A minibinder against a winged helix-turn-helix regulator from Nocardioides

The binder covers a helix and the loop leading into it on a winged helix-turn-helix transcriptional regulator from Nocardioides. This surface mixes aromatic rings with charged and small polar side chains. The binder, 79 residues long, meets it mainly with its second and third helices.

Target sequence: MIKVQNISLDPDTRRAWKGQDEVALSRKEFDLVHALITRAGDIVTRDELMRDVWHTSFWTSSKTIDVHLGWVRRKLGDDSRRPHLITTIRGKGLRFEKSEPAA

Starting binder: SRKRRRVLRKVIEFAEKKFGEDNPPVKEIREIFRNIGDDDLDMKFFIEILLDFLKVQAKFNPKDEEMERYIKELEELLQ

In silico complex, binder last:
């Protein structure tokens, strides 16, 4: 069980929670959150995400990260304009925040 | 919009016919399209995914007039 803020992931069962409420994530959505939350506080680059989540054995656009991030944010209640869970670091990658940013 | 989705469906069908339904990037594109809603930002990123794919393929298919026409249609959707 991995827990950061109010998000919990169980990699063995592939289940996720927001607080006590279970959240249904697709396979790619779970893998995206898992890749970020295991490195909470660190920037995970887009190249790392493409390799670790999409297994870049064939070409695909990295914009697939952005589509799946949008779906994840809505399911986890994160605000894309002022995110408290997953921050986009322009030109670099994504960071799962260890704690909520100051208001 | 319905027109936007109609264009996207035509381009995906073209890609399936040209590159195969089981081509891995084509499968990924089809899966995203199946699950994508009408959120404008999500749709913009999807159009860009499809454009990125076709532009890469155009390097290997320099005289495919149908592909070049679809690239222009997708670019118009982003304006």
């Amino acid at each position: 069980m991995i827990k950061v803020q109010n998000i919990s992931l169980d990699p063995d069962t592939r289940r996720a929670w927001k607080g006590q409420d279970e959240v249904a994530l697709s396979r790619k959505e779970f893998d995206l959150v898992h890749a970020l939350i295991t490195r909470a506080g660190d920037i995970v680059t887009r190249d790392e995400l493409m390799r670790d989540v999409w297994h870049t054995s064939f070409w695909t656009s990295s914009k697939t990260i952005d589509v799946h991030l949008g779906w994840v944010r809505r399911k986890l209640g994160d605000d894309s304009r002022r995110p408290h869970l997953i921050t986009t670091i322009r030109g670099k990658g994504l960071r799962f925040e260890k704690s909520e940013p100051a208001a | 919009s319905r027109k936007r989705r109609r264009v996207l469906r035509k381009v995906i069908e073209f890609a399936e016919k040209k590159f195969g339904e089981d081509n891995p990037p084509v499968k990924e594109i089809r899966e995203i399209f199946r699950n994508i809603g009408d959120d404008d930002l999500d749709m913009k990123f999807f159009i860009e995914i499809l454009l990125d794919f076709l532009k890469v393929q155009a390097k290997f298919n320099p005289k495919d007039e149908e592909m070049e026409r679809y690239i222009k249609e997708l670019e118009e959707l982003l304006q």

All structures here are computed, and every verdict on binding rests on a prediction rather than a measurement. Each candidate carries replacements made in the incumbent, the best binder so far, and is compared with it.

1. Q57A shortens a glutamine in the binder's third helix that has no steady contact with the target. The candidate comes out about level in the prediction, and the starting design remains the incumbent. Alanine finds no steady partner either.

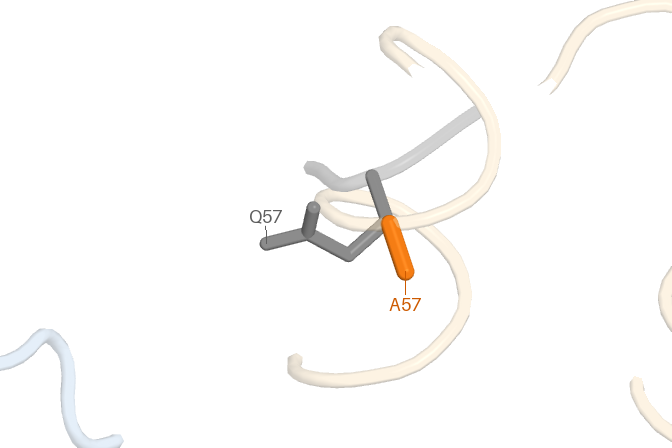
Q57A, with the old side chain gray and the new one orange; target residues, blue in these close-ups, are too distant to appear here. Dashes in these pictures mark polar contacts in a single prediction; the text follows the consensus of the predictions, so the two can differ.

2. I12V+V56K changes a first-helix isoleucine with no steady target contact and a third-helix valine resting on the target's W59. The pair comes out ahead in the prediction and is carried forward. V12 remains off the interface, while K56 still lies against W59. Lysine may suit an exposed ring, offering a long hydrocarbon stem and a charged tip, but neither replacement can be credited alone.

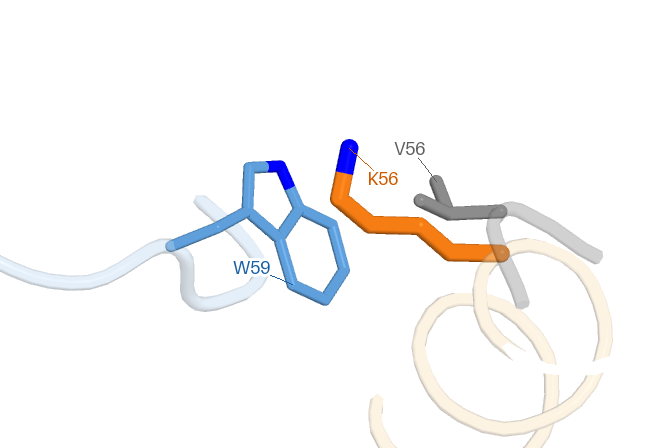
V56K beside the target's W59.

3. D42W replaces a third-helix aspartate that hydrogen-bonds to the target's W71 and forms a salt bridge with its R74. The prediction puts this candidate far behind, with no reliable placement on the target. Tryptophan lacks the carboxylate that serves these partners, and its bulk may add to the harm.

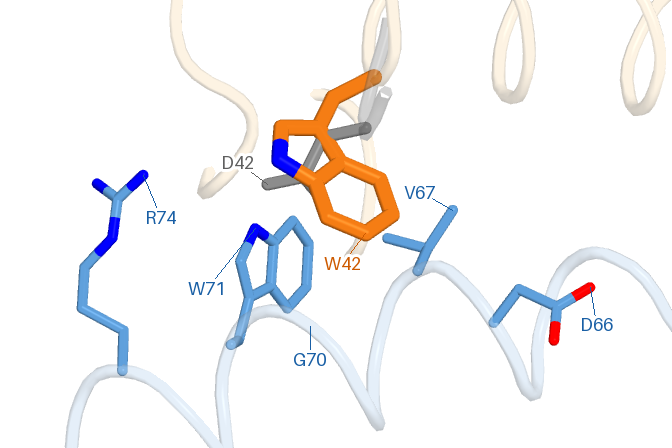
D42W with the target's D66, V67, G70, W71 and R74.

4. R4T+R5K+Q57A alters two first-helix arginines and the glutamine again, none in steady contact with the target. Coming out ahead in the prediction, this candidate becomes the incumbent. T4 and K5 stay off the interface, and A57 only grazes the target's W59. The salt bridge to the target's K63 passes from binder D52 to E48, D52 loses its hydrogen bond to the target's S61, and binder I36 eases off W71. These shifts do not clearly explain the gain.

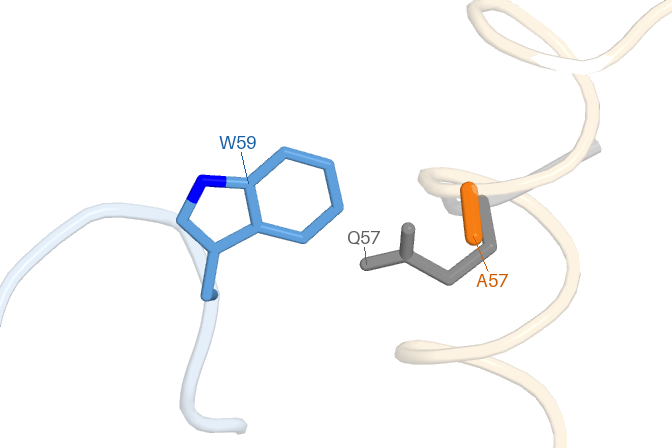
Q57A near the target's W59.

5. P25E+E28Y+F53I changes a proline and a phenylalanine that flank the target's W59, and a second-helix glutamate hydrogen-bonded to its W54 and T64. The candidate comes out far behind in the prediction. No dependable binding arrangement emerges, perhaps because nonpolar packing and polar anchoring are disturbed together.

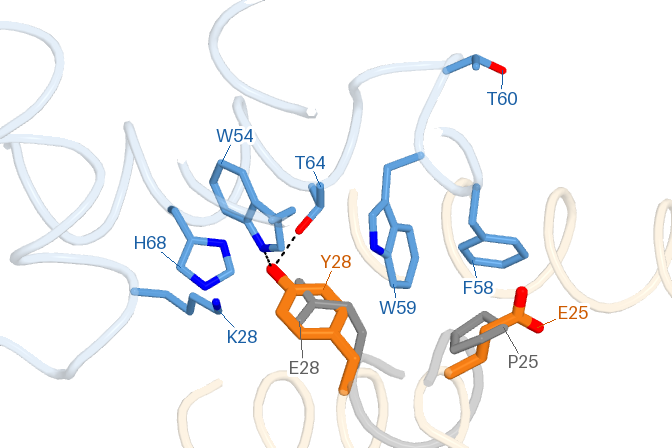
E28Y and P25E with target residues including W54, F58, W59, T64 and H68.

6. E48F+F60M replaces two third-helix residues: the glutamate paired with the target's K63 and a phenylalanine against its W59. This pair lands far behind in the prediction, and its position on the target is uncertain. Losing the charge pair, the ring-to-ring packing or both could be responsible.

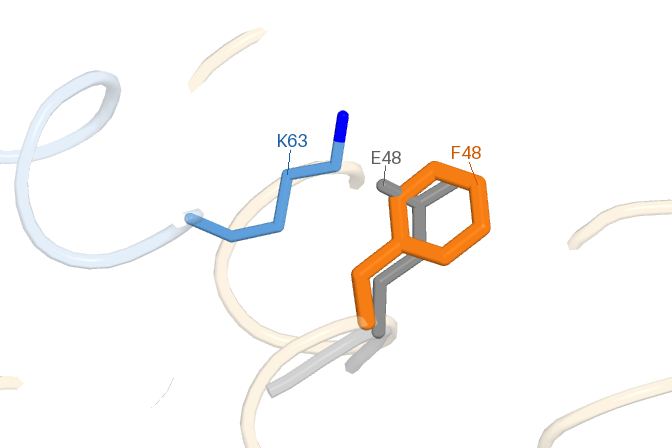
E48F beside the target's K63.

7. F45K+K56N acts on a third-helix phenylalanine covering the target's K63, D66 and V67, and on the lysine that now lies along its F58 and W59 and hydrogen-bonds to the F58 backbone. In the prediction, the candidate comes out far behind. K45 keeps D66 and V67 but leaves K63, N56 touches only W59, and binder E48 loses its salt bridge. A positive charge may be unwelcome near the target's K63, and asparagine seems too short to do the lysine's job.

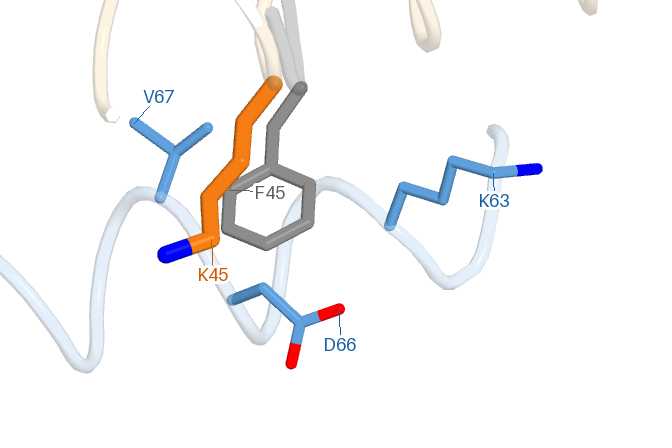
F45K with the target's K63, D66 and V67.

8. D39E+D42Y changes the binder's aspartates that pair with the target's R74, the first in a loop, the second also bonded to W71. The result is far behind the incumbent in the prediction. E39 preserves its salt bridge, while Y42 rests on the target's G70 and W71 and hydrogen-bonds to the G70 backbone. These new contacts seem a poor substitute for the lost charge, although E39 may share the blame.

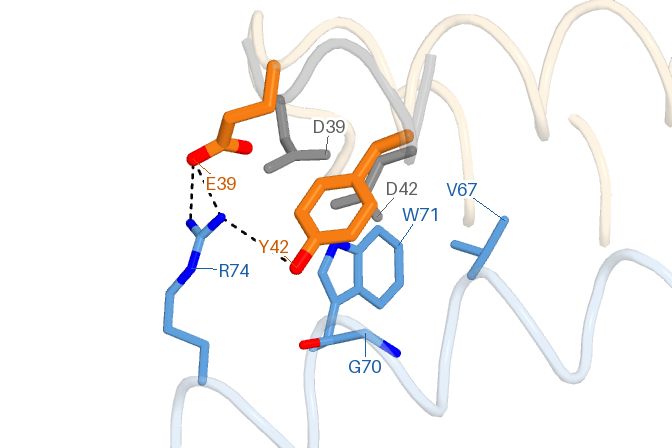
D42Y and D39E with the target's V67, G70, W71 and R74.

9. L41Y enlarges a third-helix leucine that makes no steady target contact. It comes out far behind in the prediction. Tyrosine does not engage the target either, but binder D52 regains its bond to S61 and takes over the K63 salt bridge from E48. The contacts hardly explain so large a drop; altered packing within the binder is one possibility.

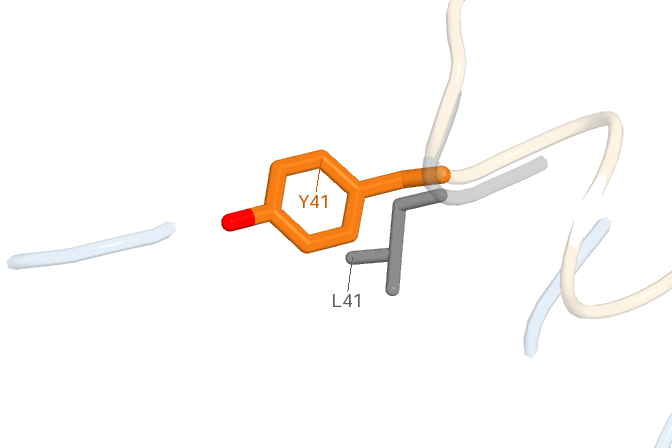
L41Y, with no target residue close enough to be drawn.

10. E28G+F46H removes the glutamate bonded to the target's W54 and T64 and changes a third-helix phenylalanine that just brushes its V67. The prediction leaves the pair far behind and offers no trustworthy complex. Glycine cannot make the side-chain hydrogen bonds and tends to loosen helices, while histidine may disturb the binder's own packing.

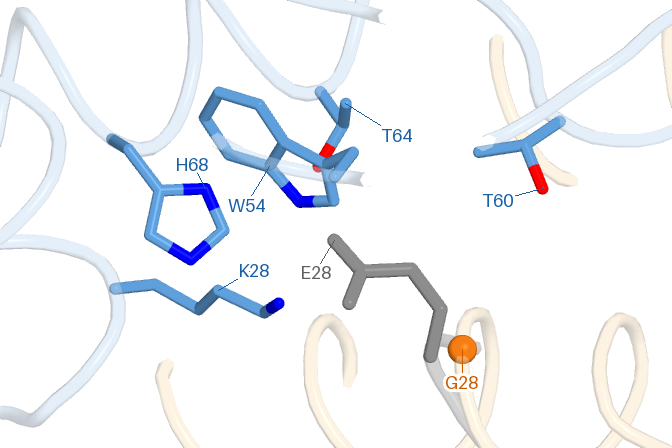
E28G, laid onto the earlier design's pose, with target residues including W54, T64 and H68.

11. K56M replaces only the lysine that lies on the target's F58 and W59 and bonds to the F58 backbone. This candidate comes out behind in the prediction. Methionine keeps W59 but loses F58, and binder P25 and F60 slip off W59. Because methionine has similar reach, the lysine's hydrogen-bonding tip is probably what is missed.

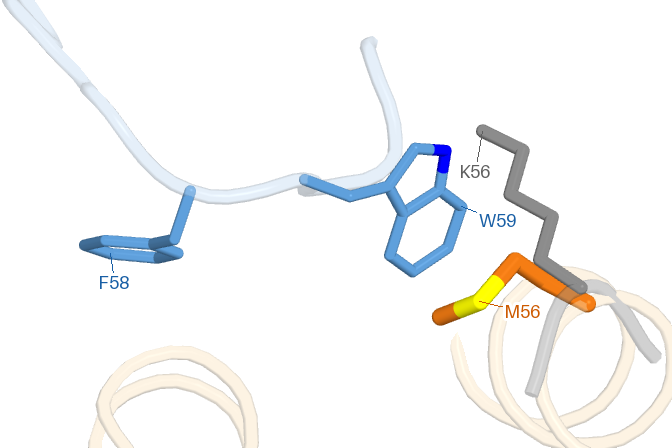
K56M with the target's F58 and W59.

12. P25L exchanges the second-helix proline that sits against the target's W59. Far behind is where it comes out in the prediction. Leucine still touches W59 and adds the target's T60, so the contacts give no evident reason. Proline's compact, rigid ring may help shape the start of this helix.

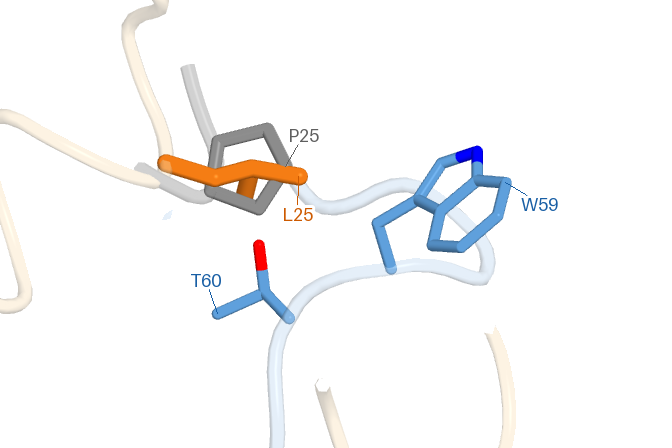
P25L with the target's W59 and T60.

13. E28A+F46L revisits the glutamate bonded to the target's W54 and T64 and the phenylalanine at the edge of its V67. The candidate comes out far behind in the prediction, without a convincing placement. Alanine favors helices and leucine stays nonpolar, which points toward the missing hydrogen bonds, though F46L is not tested alone.

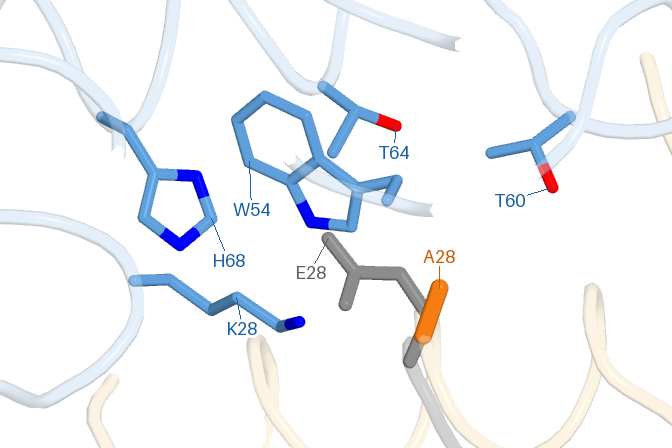
E28A with the target's K28, W54, T60, T64 and H68.

14. E28M+K56R+A57G changes that same glutamate, the lysine bonded to the target's F58 backbone, and the alanine grazing its W59. Together they fall far behind in the prediction. M28 lies against the target's W54, F58 and T60 without hydrogen bonds, R56 retains only W59, and G57 has no steady contact. Nonpolar packing apparently fails to make up for the lost bonds, and positive charge alone does not preserve the link to F58.

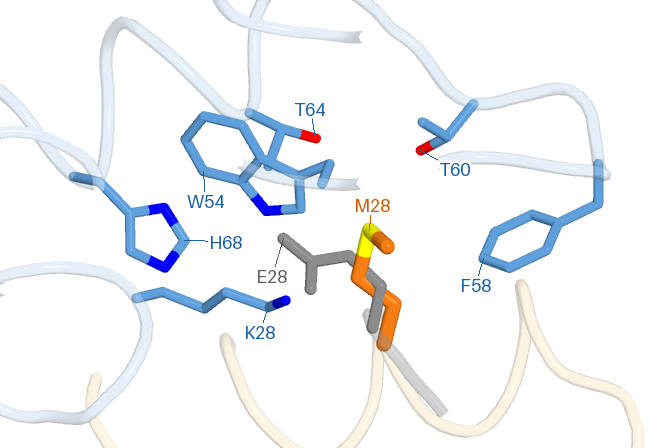
E28M with target residues including W54, F58, T60 and T64.

15. D42S+K56F replaces the aspartate held by the target's W71 and R74 and the lysine along its F58 and W59. This combination comes out far behind in the prediction. S42 scarcely reaches W71, and F56 rests on W59 alone. Serine's small size does not rescue the design, consistent with a need for charge at 42, though the lysine's backbone bond is also gone.

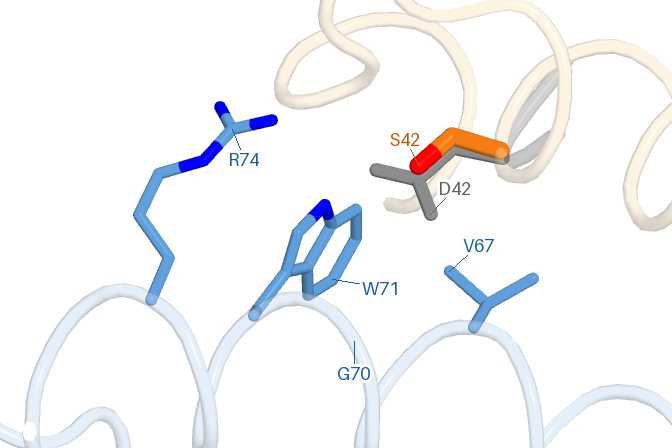
D42S with the target's V67, G70, W71 and R74.

16. F45L trims the phenylalanine covering the target's K63, D66 and V67. The prediction places it ahead, making it the incumbent. Leucine keeps the same partners, while binder I49 releases the target's S61. The contacts do not explain the gain, but a smaller side chain that is still nonpolar may seat more easily against the target helix.

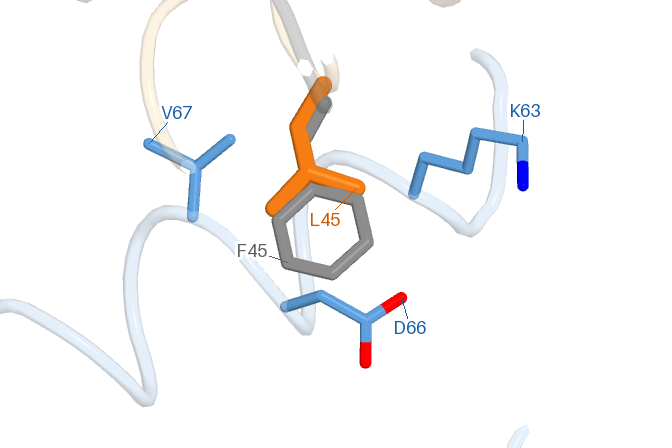
F45L with the target's K63, D66 and V67.

17. D42V+F46L+D52E changes the aspartate bonded to the target's W71 and R74, a phenylalanine now without steady target contact, and a third-helix aspartate resting on the target's S61. The trio comes out far behind in the prediction. V42 merely leans on W71, and L46 stays off the interface. E52 touches W59, hydrogen-bonds to S61 and pairs with the target's K63, but binder E48 loses that pairing and K56 its backbone bond. The gains at 52 seem insufficient to offset the losses.

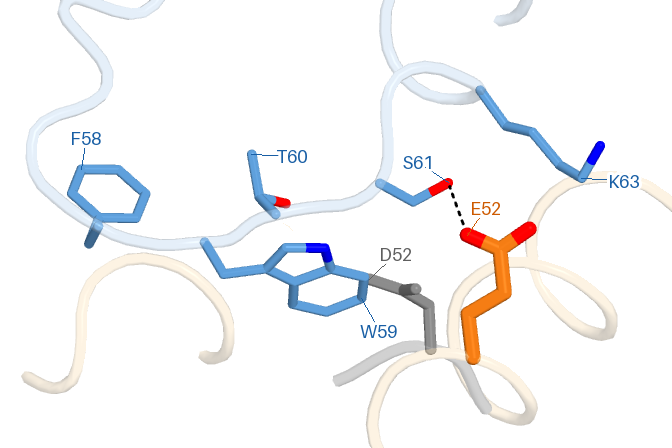
D52E with the target's F58, W59, T60, S61 and K63.

18. N23M+I36M+D52E alters two binder loop residues, an asparagine with no steady contact and an isoleucine skimming the target's W71, plus the aspartate on its S61. In the prediction this candidate comes out behind. M23 reaches the target's W59, M36 still skims W71, and E52 hydrogen-bonds to S61. However, binder D39 and D42 lose their salt bridges to R74, and D42 its bond to W71, which plausibly outweighs the additions.

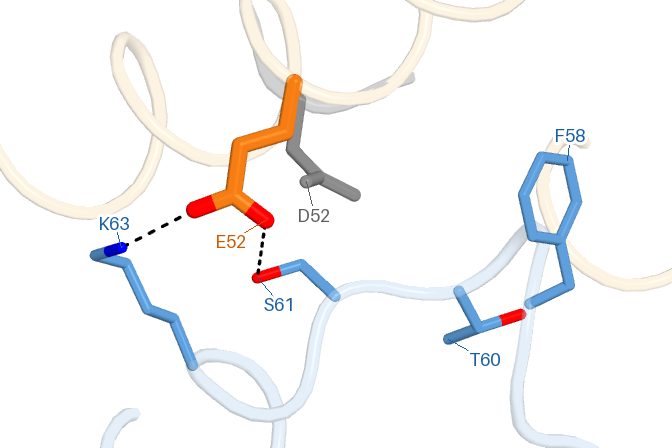
D52E with the target's F58, T60, S61 and K63.

19. I36M+E48Q+K63G changes the isoleucine skimming the target's W71, the glutamate paired with the target's K63, and the binder's own K63, a loop residue with no steady target contact. The candidate comes out behind in the prediction. M36 and G63 add no contacts, and Q48 stays against the target's lysine without a salt bridge. The lost charge is a likely contributor, though it is not isolated.

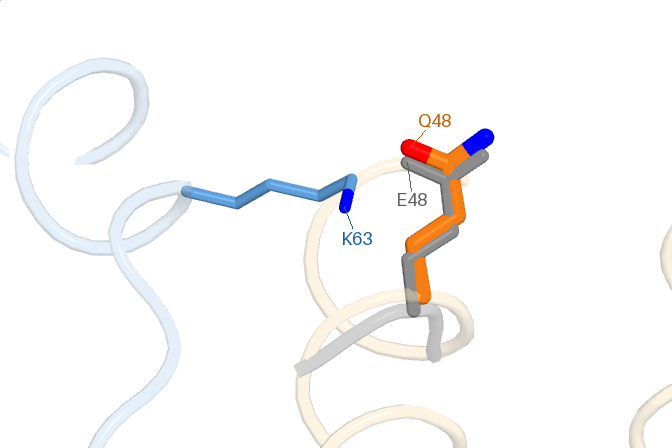
E48Q beside the target's K63.

The best design is candidate 16, carrying R4T+R5K+I12V+F45L+V56K+Q57A. It comes out far ahead of the start in the prediction, with a confidently modelled interface.

Final binder: SRKTKRVLRKVVEFAEKKFGEDNPPVKEIREIFRNIGDDDLDMKLFIEILLDFLKKAAKFNPKDEEMERYIKELEELLQ

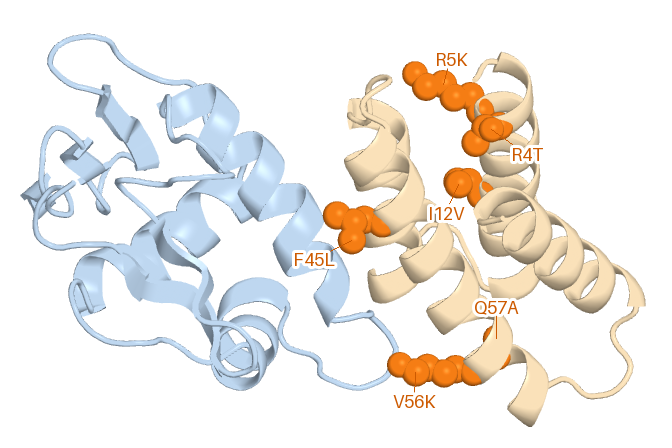
The final complex, with the target pale blue, the binder pale orange and the side chains that differ from the start as orange spheres.

The predictions favor a binder with acidic side chains at specific sites: D39 and D42 facing the target's R74, with D42 also bonding to W71; E28 hydrogen-bonding to its W54 and T64; and E48 pairing with its K63. Every candidate that changes 28, 42 or 48 falls behind, although only D42W is tested alone.

Among these anchors, the predictions favor close nonpolar packing. Leucine at 45 is preferred to phenylalanine over the target's K63, D66 and V67, while binder I32 covers H68 and W71, and I49 covers K63 and T64. The target's W59 is surrounded by binder P25, F53, F60 and K56, whose tip also bonds to the F58 backbone. On this evidence, the things to avoid are trading these polar bonds for extra hydrophobic contact, putting leucine in place of P25, and enlarging L41 to tyrosine, even though that position lies off the interface.